# A Nanobody on the Helical Surface of a DUF3168 Protein

The surface we are looking at is a mostly helical patch, edged by loops, on a DUF3168 domain-containing protein from Elizabethkingia. A nanobody covers it with its binding loops, CDR1, CDR2 and CDR3.

Here is the target: MNSQQLNSVTYKILNKSSELVTTLGGSIYKGNFRPTDSLKDDICVNVLALTDRSPQIGIANINIYVADQKQTIYGKENNVPNYSRLSQLSDLVEKALNDGLTDPEFENIGFSILENRDFQNEGNTRPEHYQNIRVQYIIT

And here is the starting nanobody: QLQLVESGGGLVQAGGSMRLSCAASGTISDYIMGWHRQAPGKQRELVAKIGKYGSYADDSVKGRFTISRDNTKNTVYLQMNSLKVEDTAVYYCAARLLGSGYFDYWGQGTQVTVSS

Predicted structure:
Amino acid sequence: MNSQQLNSVTYKILNKSSELVTTLGGSIYKGNFRPTDSLKDDICVNVLALTDRSPQIGIANINIYVADQKQTIYGKENNVPNYSRLSQLSDLVEKALNDGLTDPEFENIGFSILENRDFQNEGNTRPEHYQNIRVQYIIT
Amino acid sequence: QLQLVESGGGLVQAGGSMRLSCAASGTISDYIMGWHRQAPGKQRELVAKIGKYGSYADDSVKGRFTISRDNTKNTVYLQMNSLKVEDTAVYYCAARLLGSGYFDYWGQGTQVTVSS
Repeated sequence: MNSQQLNSVTYKILNKSSELVTTLGGSIYKGNFRPTDSLKDDICVNVLALTDRSPQIGIANINIYVADQKQTIYGKENNVPNYSRLSQLSDLVEKALNDGLTDPEFENIGFSILENRDFQNEGNTRPEHYQNIRVQYIIT
Repeated sequence: QLQLVESGGGLVQAGGSMRLSCAASGTISDYIMGWHRQAPGKQRELVAKIGKYGSYADDSVKGRFTISRDNTKNTVYLQMNSLKVEDTAVYYCAARLLGSGYFDYWGQGTQVTVSS
């Protein structure tokens, strides 16, 4: 399996979750295809590394982008993370990944979540944060 | 092949209400159903979608528009309240299988015109 195929597997696993897909306002993208001017809550899947020999070991990021909330502090609007929304979508992504572990379509693929942290996204025109879920694959 | 037919569009005054219906040719319970709209000179945009566990409405219509479905009648509805002139568009019903990533089936559209 190559890195593009592994991205497509993760993309499909996430898109098989009715709850995630319905709850997410935007789209799930592979790699860097999310528009930098997106005004939607989106997910990006990006494979960082994949070994060549069986069993293959892969590392990927699943980034969940969520608009900041506006909050008035001292008479001035500020942009703060929407932690409730980030947490909601992160839980749905984790559930979708776990459902993939028992799906016969993906019987040759295992997952482990290595990290789950939030960051400010400085590269988008919309004030937003993203939740980074780092996943290790084991592919047989 | 799933076929979708919209109805209920027409002319309405600003502040008014309208209900769109989408009749499907088959079982919709395993689809994500959605309403999209396209205003003149603009790209088609998602208005609302409904799945097995819940629904979503775009921020531009949240609180004013409600998507619902009746799986026994294979029908999806869009209740539109507090209509504004900017809601004028062709409204499309669409269906998406889980796992595809795209809305694969589209209706012909129904015109909604909101006059001031």

Numbering runs sequentially along each chain, without an antibody scheme. Every structure and outcome here is computed, with no binding measurement behind it. Each round makes one mutation in the template, our best nanobody so far.

## Around the target's Ser18 and Val21

We begin with Leu98 to Asn, in CDR3, where the leucine rests against the target's Ser18. If this mutation goes ahead, the template is predicted to remain by far the better binder. The variant has no reliable docked position, so we can only infer that a polar amide is a poor substitute for leucine's nonpolar surface.

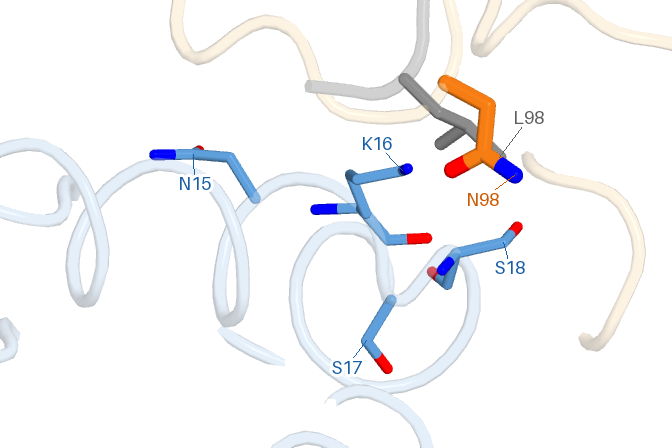
Leu98 to Asn is laid onto the template's pose, with the old side chain gray, the new one orange and target residues Asn15 through Ser18 blue. Here and below, any dashes link polar atoms that lie close in one sampled model; some don't hold up in repeat predictions, and the text doesn't count them.

In CDR2, we change Lys49 to Ser. The lysine hydrogen-bonds to the backbone of the target's Val21 and Leu24 and lies against its Thr22. The predicted outcome for binding is a decline. No convincing pose emerges, and serine is probably too short to reach that backbone.

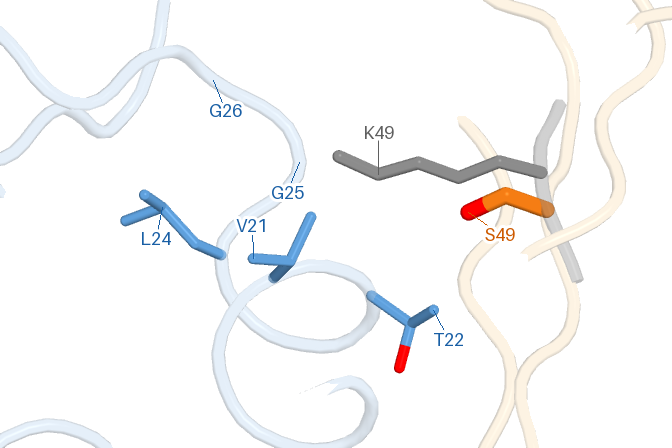
Lys49 to Ser appears with the target's Val21, Thr22, Leu24 and Gly25.

## CDR2 beside the target's Glu19

The next variant takes Gly54 to Thr, where the glycine only grazes the target's Thr22. Predicted affinity rises greatly relative to the template. The threonine hydrogen-bonds to the target's Glu19, and pairing a hydroxyl with that acidic residue plausibly explains the gain. We carry Thr54 forward.

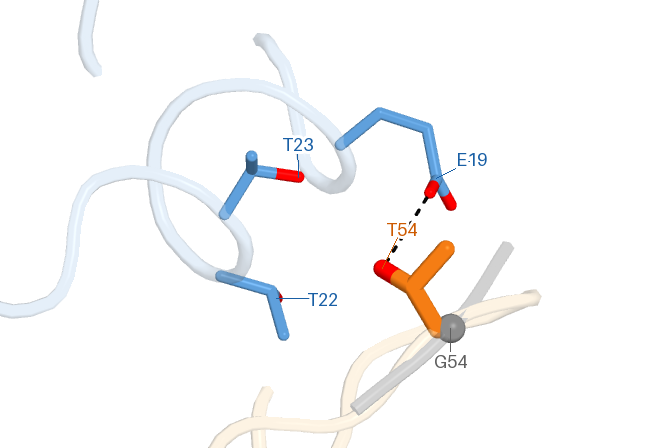
Gly54 to Thr is shown with the target's Glu19, Thr22 and Thr23.

Next door we try Tyr53 to Phe. The tyrosine leans on the target's Glu19 and bonds to it through its own backbone. This mutation leaves predicted binding about unchanged, so we keep the tyrosine. Phenylalanine only brushes Glu19, which suggests that neither the hydroxyl nor the closer contact contributes much.

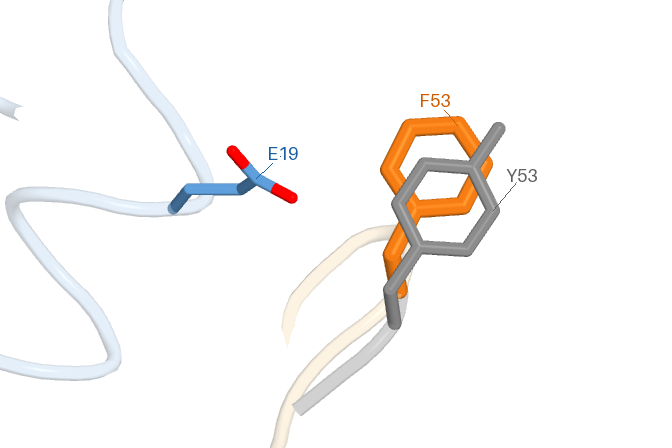
Tyr53 to Phe is shown beside the target's Glu19.

## CDR1 and CDR3 along the helical patch

Now consider Ile32 to Asp, in CDR1, where the isoleucine sits against the target's Val21. With this mutation, the nanobody is expected to bind far less avidly. It cannot be placed with confidence. The likely trouble is that a carboxylate must shed water to sit beside a hydrophobic valine and gets little in return.

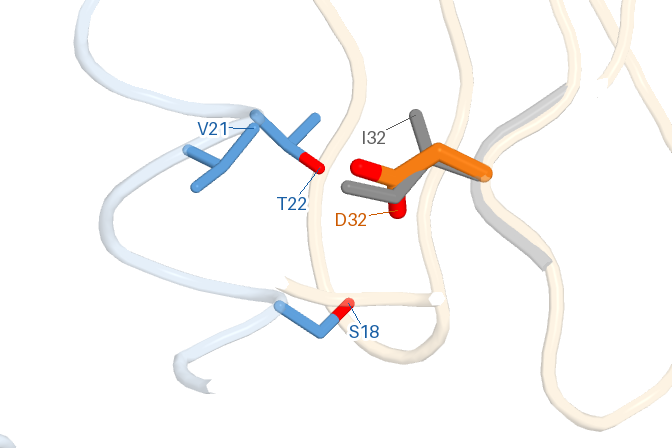
Ile32 to Asp is overlaid on the template's pose near the target's Ser18, Val21 and Thr22.

In CDR3 we take Ser100 to Ile. The serine makes only glancing contact with the target's Asn15. If this mutation goes ahead, the prediction is that the template will be roughly matched. Isoleucine is just as peripheral, so its bulk apparently finds nothing to cover. Serine stays.

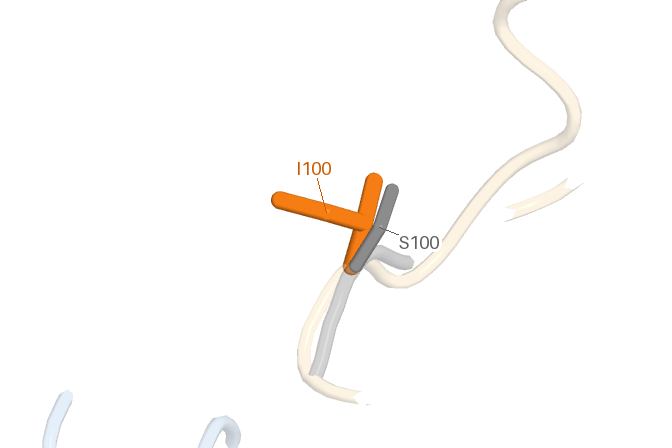
Ser100 to Ile is shown with no target residue near enough to draw.

We return to Leu98 to Asn, now with Thr54 in place and the leucine still against the target's Ser18. The computed outcome is a steep decline in binding. Again there is no trustworthy pose, so the gain in CDR2 does not seem to make this packing dispensable.

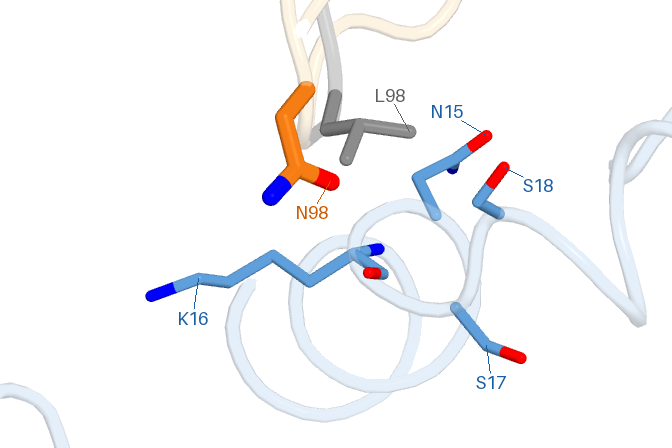
Leu98 to Asn appears with target residues Asn15 through Ser18.

## CDR2 near the target's Thr22 and Gly25

Our next variant is Lys49 to Arg. In this template, the lysine hydrogen-bonds to the backbone of the target's Val21 and lies along its Thr22. Modelled affinity falls far below the template's, and no dependable pose is found. Arginine keeps the charge, so taken with the serine result, this suggests a site that needs lysine's particular reach and compact tip.

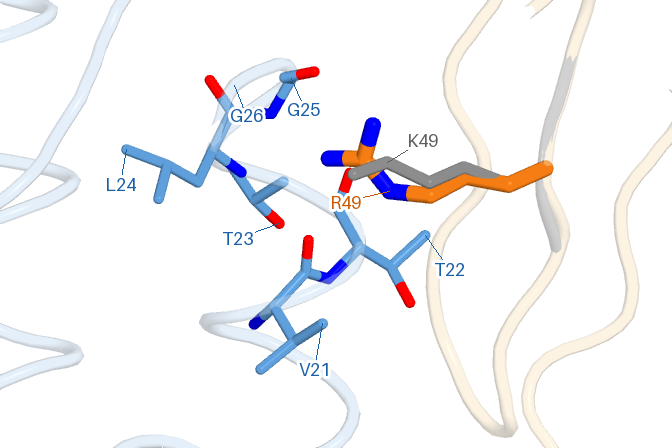
Lys49 to Arg is laid onto the template's pose beside target residues Val21 through Gly26.

Then comes Tyr56 to Trp, where the tyrosine covers the target's Gly25. The mutation leaves predicted binding essentially where it was. Tryptophan touches the target's Thr22 as well as Gly25, but either flat ring probably serves over an exposed glycine. We keep the tyrosine.

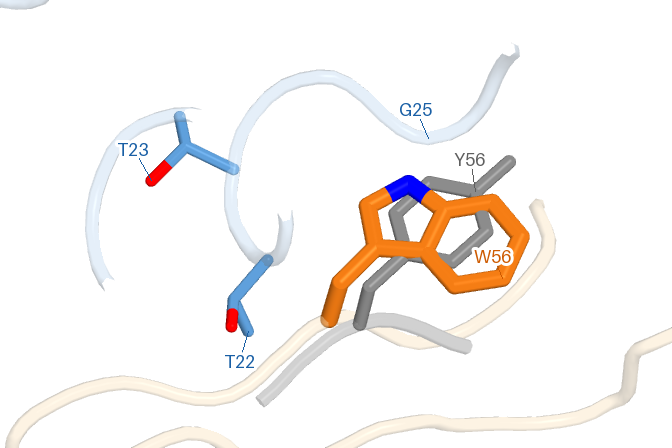
Tyr56 to Trp is drawn with the target's Thr22, Thr23 and Gly25.

## The middle and flank of CDR3

Leu98 to Gly removes the side chain that meets the target's Ser18. With it, the nanobody is expected to bind less avidly. Glycine only skims the target's Asn15 and Lys16, and the nanobody's Gly51 loses its backbone hydrogen bond to the target's Thr22. Leucine may therefore help seat the whole interface, a job neither glycine nor asparagine seems to do.

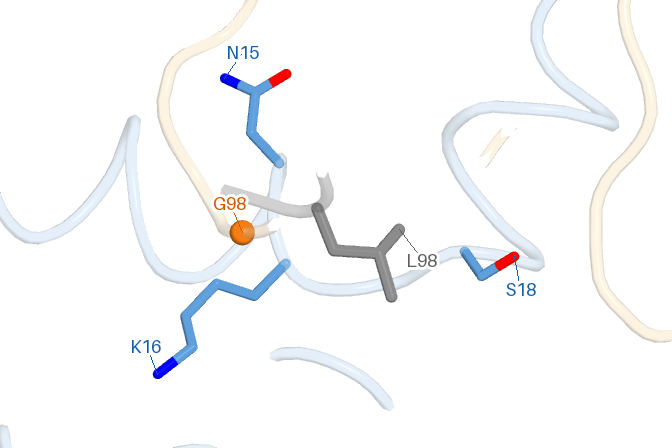
Leu98 to Gly is shown with the target's Asn15, Lys16 and Ser18.

Further along is Tyr102 to Glu, at a residue with no lasting contact with the target. If this mutation goes ahead, the template is predicted to be outperformed. Glutamate has no steady partner either, so the contacts do not explain the gain. Glu102 joins Thr54 in the template.

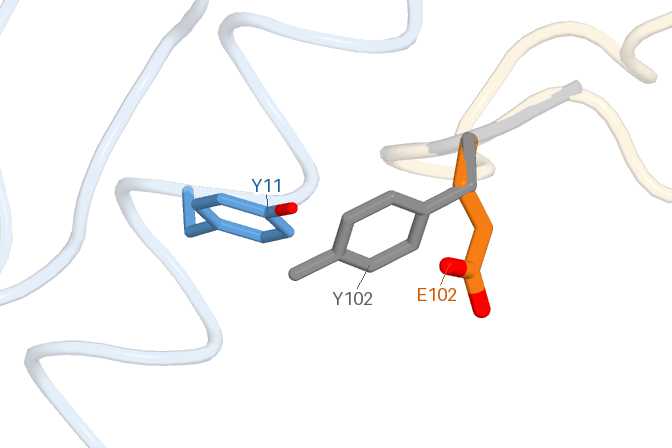
Tyr102 to Glu is drawn with the target's Tyr11.

## The turn of CDR2

Here we change Lys52 to Leu. The lysine nestles against the target's Ser18 and hydrogen-bonds to it through its own backbone. The predicted outcome is a large loss of binding, with no well-defined pose. Leucine has the same backbone groups, so perhaps its branching or lack of charge disturbs how the loop sits.

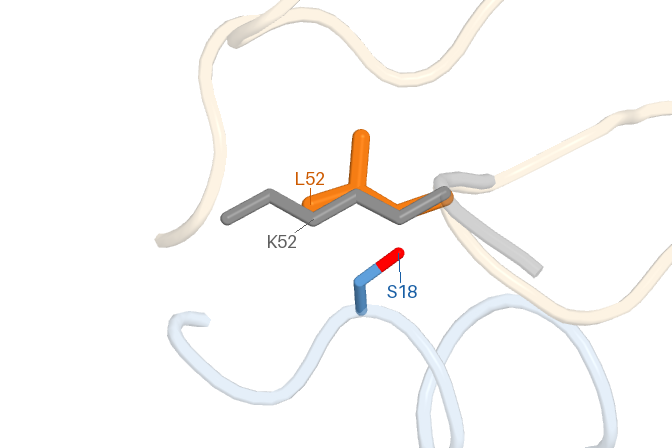
Lys52 to Leu is overlaid on the template's pose beside the target's Ser18.

The variant Ser55 to Thr alters a residue that scarcely reaches the target's Thr22. Computed affinity is about level with the template's. Threonine makes the same faint contact, so its extra methyl group presumably has little to do. We keep the serine.

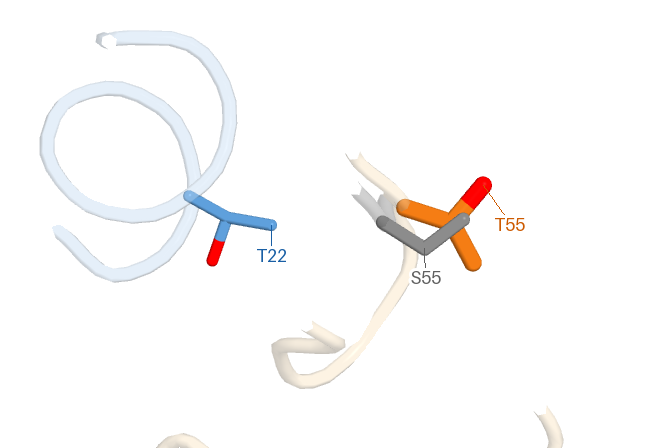
Ser55 to Thr appears beside the target's Thr22.

## CDR3 over the target's Tyr11 and Asn15

Now take Arg96 to Gln. The arginine hydrogen-bonds to the target's Asn15 and presses on its Val21. This mutation strengthens predicted binding, and Gln96 enters the template. Yet glutamine only lightly touches those residues, so the contacts do not account for the result. One possibility is that less positive charge helps near the target's Lys12 and Lys16.

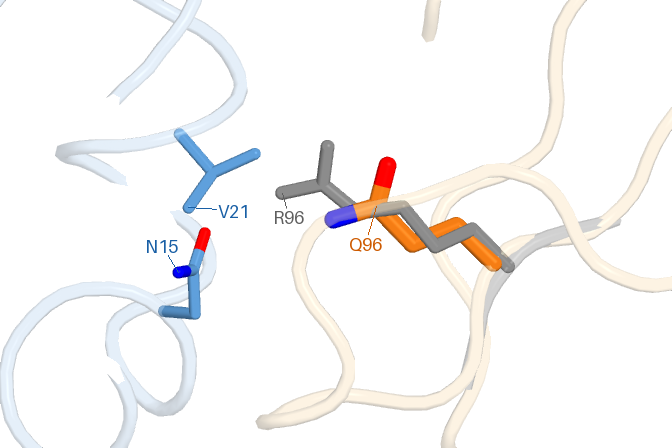
Arg96 to Gln is shown with the target's Asn15 and Val21.

Gly101 to Ser adds a side chain where the nanobody's backbone hydrogen-bonds to the target's Tyr11. With it, the nanobody is expected to bind far less avidly. Serine both bonds to Tyr11 and rests against it, so contacts alone offer no explanation. The loop may need a backbone shape that glycine adopts more easily.

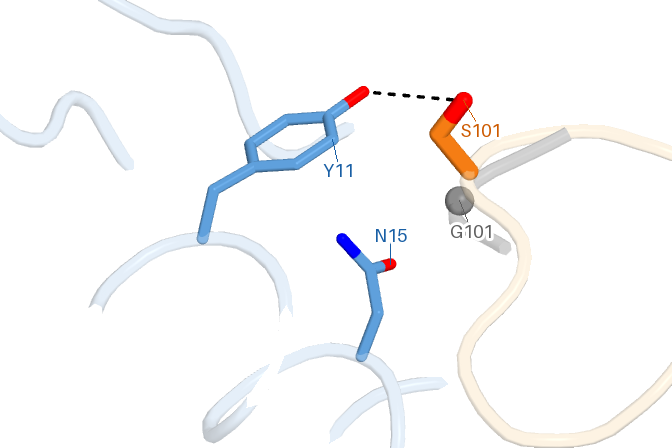
Gly101 to Ser is drawn with the target's Tyr11 and Asn15.

Nearby we try Gly99 to Leu, where the glycine hydrogen-bonds with the target's Asn15, backbone to backbone. If this mutation goes ahead, the template is predicted to be much the better binder. Leucine lies against the target's Lys12 and Lys16 instead, and the bond from the nanobody's Gly51 to the target's Thr22 disappears. The added bulk probably shifts the nanobody out of register.

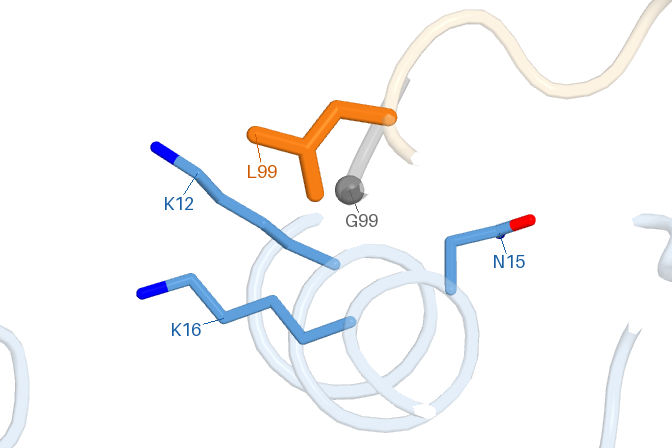
Gly99 to Leu appears with the target's Lys12, Asn15 and Lys16.

## The whole interface

The best design combines Gly54 to Thr, Tyr102 to Glu and Arg96 to Gln. It is predicted to bind far better than the start, with a confidently modelled interface.

Here is its sequence: QLQLVESGGGLVQAGGSMRLSCAASGTISDYIMGWHRQAPGKQRELVAKIGKYTSYADDSVKGRFTISRDNTKNTVYLQMNSLKVEDTAVYYCAAQLLGSGEFDYWGQGTQVTVSS

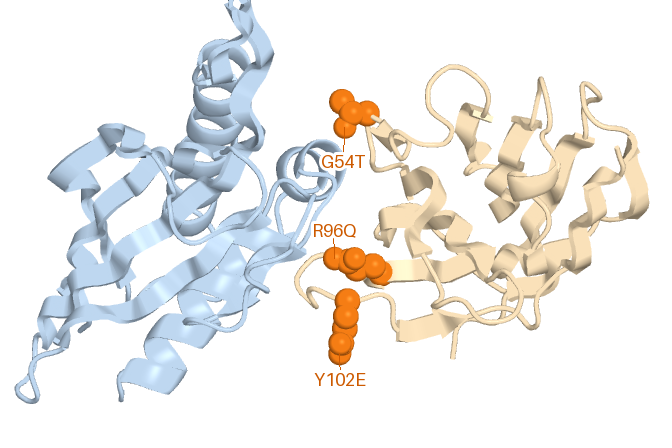
The final complex shows the target in pale blue and the nanobody in pale orange, with side chains that differ from the start as orange spheres.

So what does this target want? The predictions favor nonpolar side chains on its helical patch, with the nanobody's Ile32 on the target's Val21 and Leu98 on its Ser18. They favor glycine at nanobody positions 99 and 101, whose backbones bond to the target's Asn15 and Tyr11. They also prefer Gln96 and Glu102, for reasons the contacts leave open.

In CDR2, they favor Lys49 reaching the backbone of the target's Val21, Lys52 beside its Ser18, and an aromatic ring at position 56 over its Gly25. Thr54 suits the target's Glu19, although in the final model that contact is packing rather than a hydrogen bond. The nanobody's Gly51 bonds to the target's Thr22, and its Asp58 forms a salt bridge with the target's Lys40, but neither is tested by mutation.

Nanobody positions 53, 55 and 100 tolerate the substitutions we see, without predicted gain. What the predictions advise against is making the nonpolar contacts polar, stripping away Leu98, giving side chains to Gly99 or Gly101, and swapping out Lys49 or Lys52, even when, as with arginine at 49, the charge is preserved.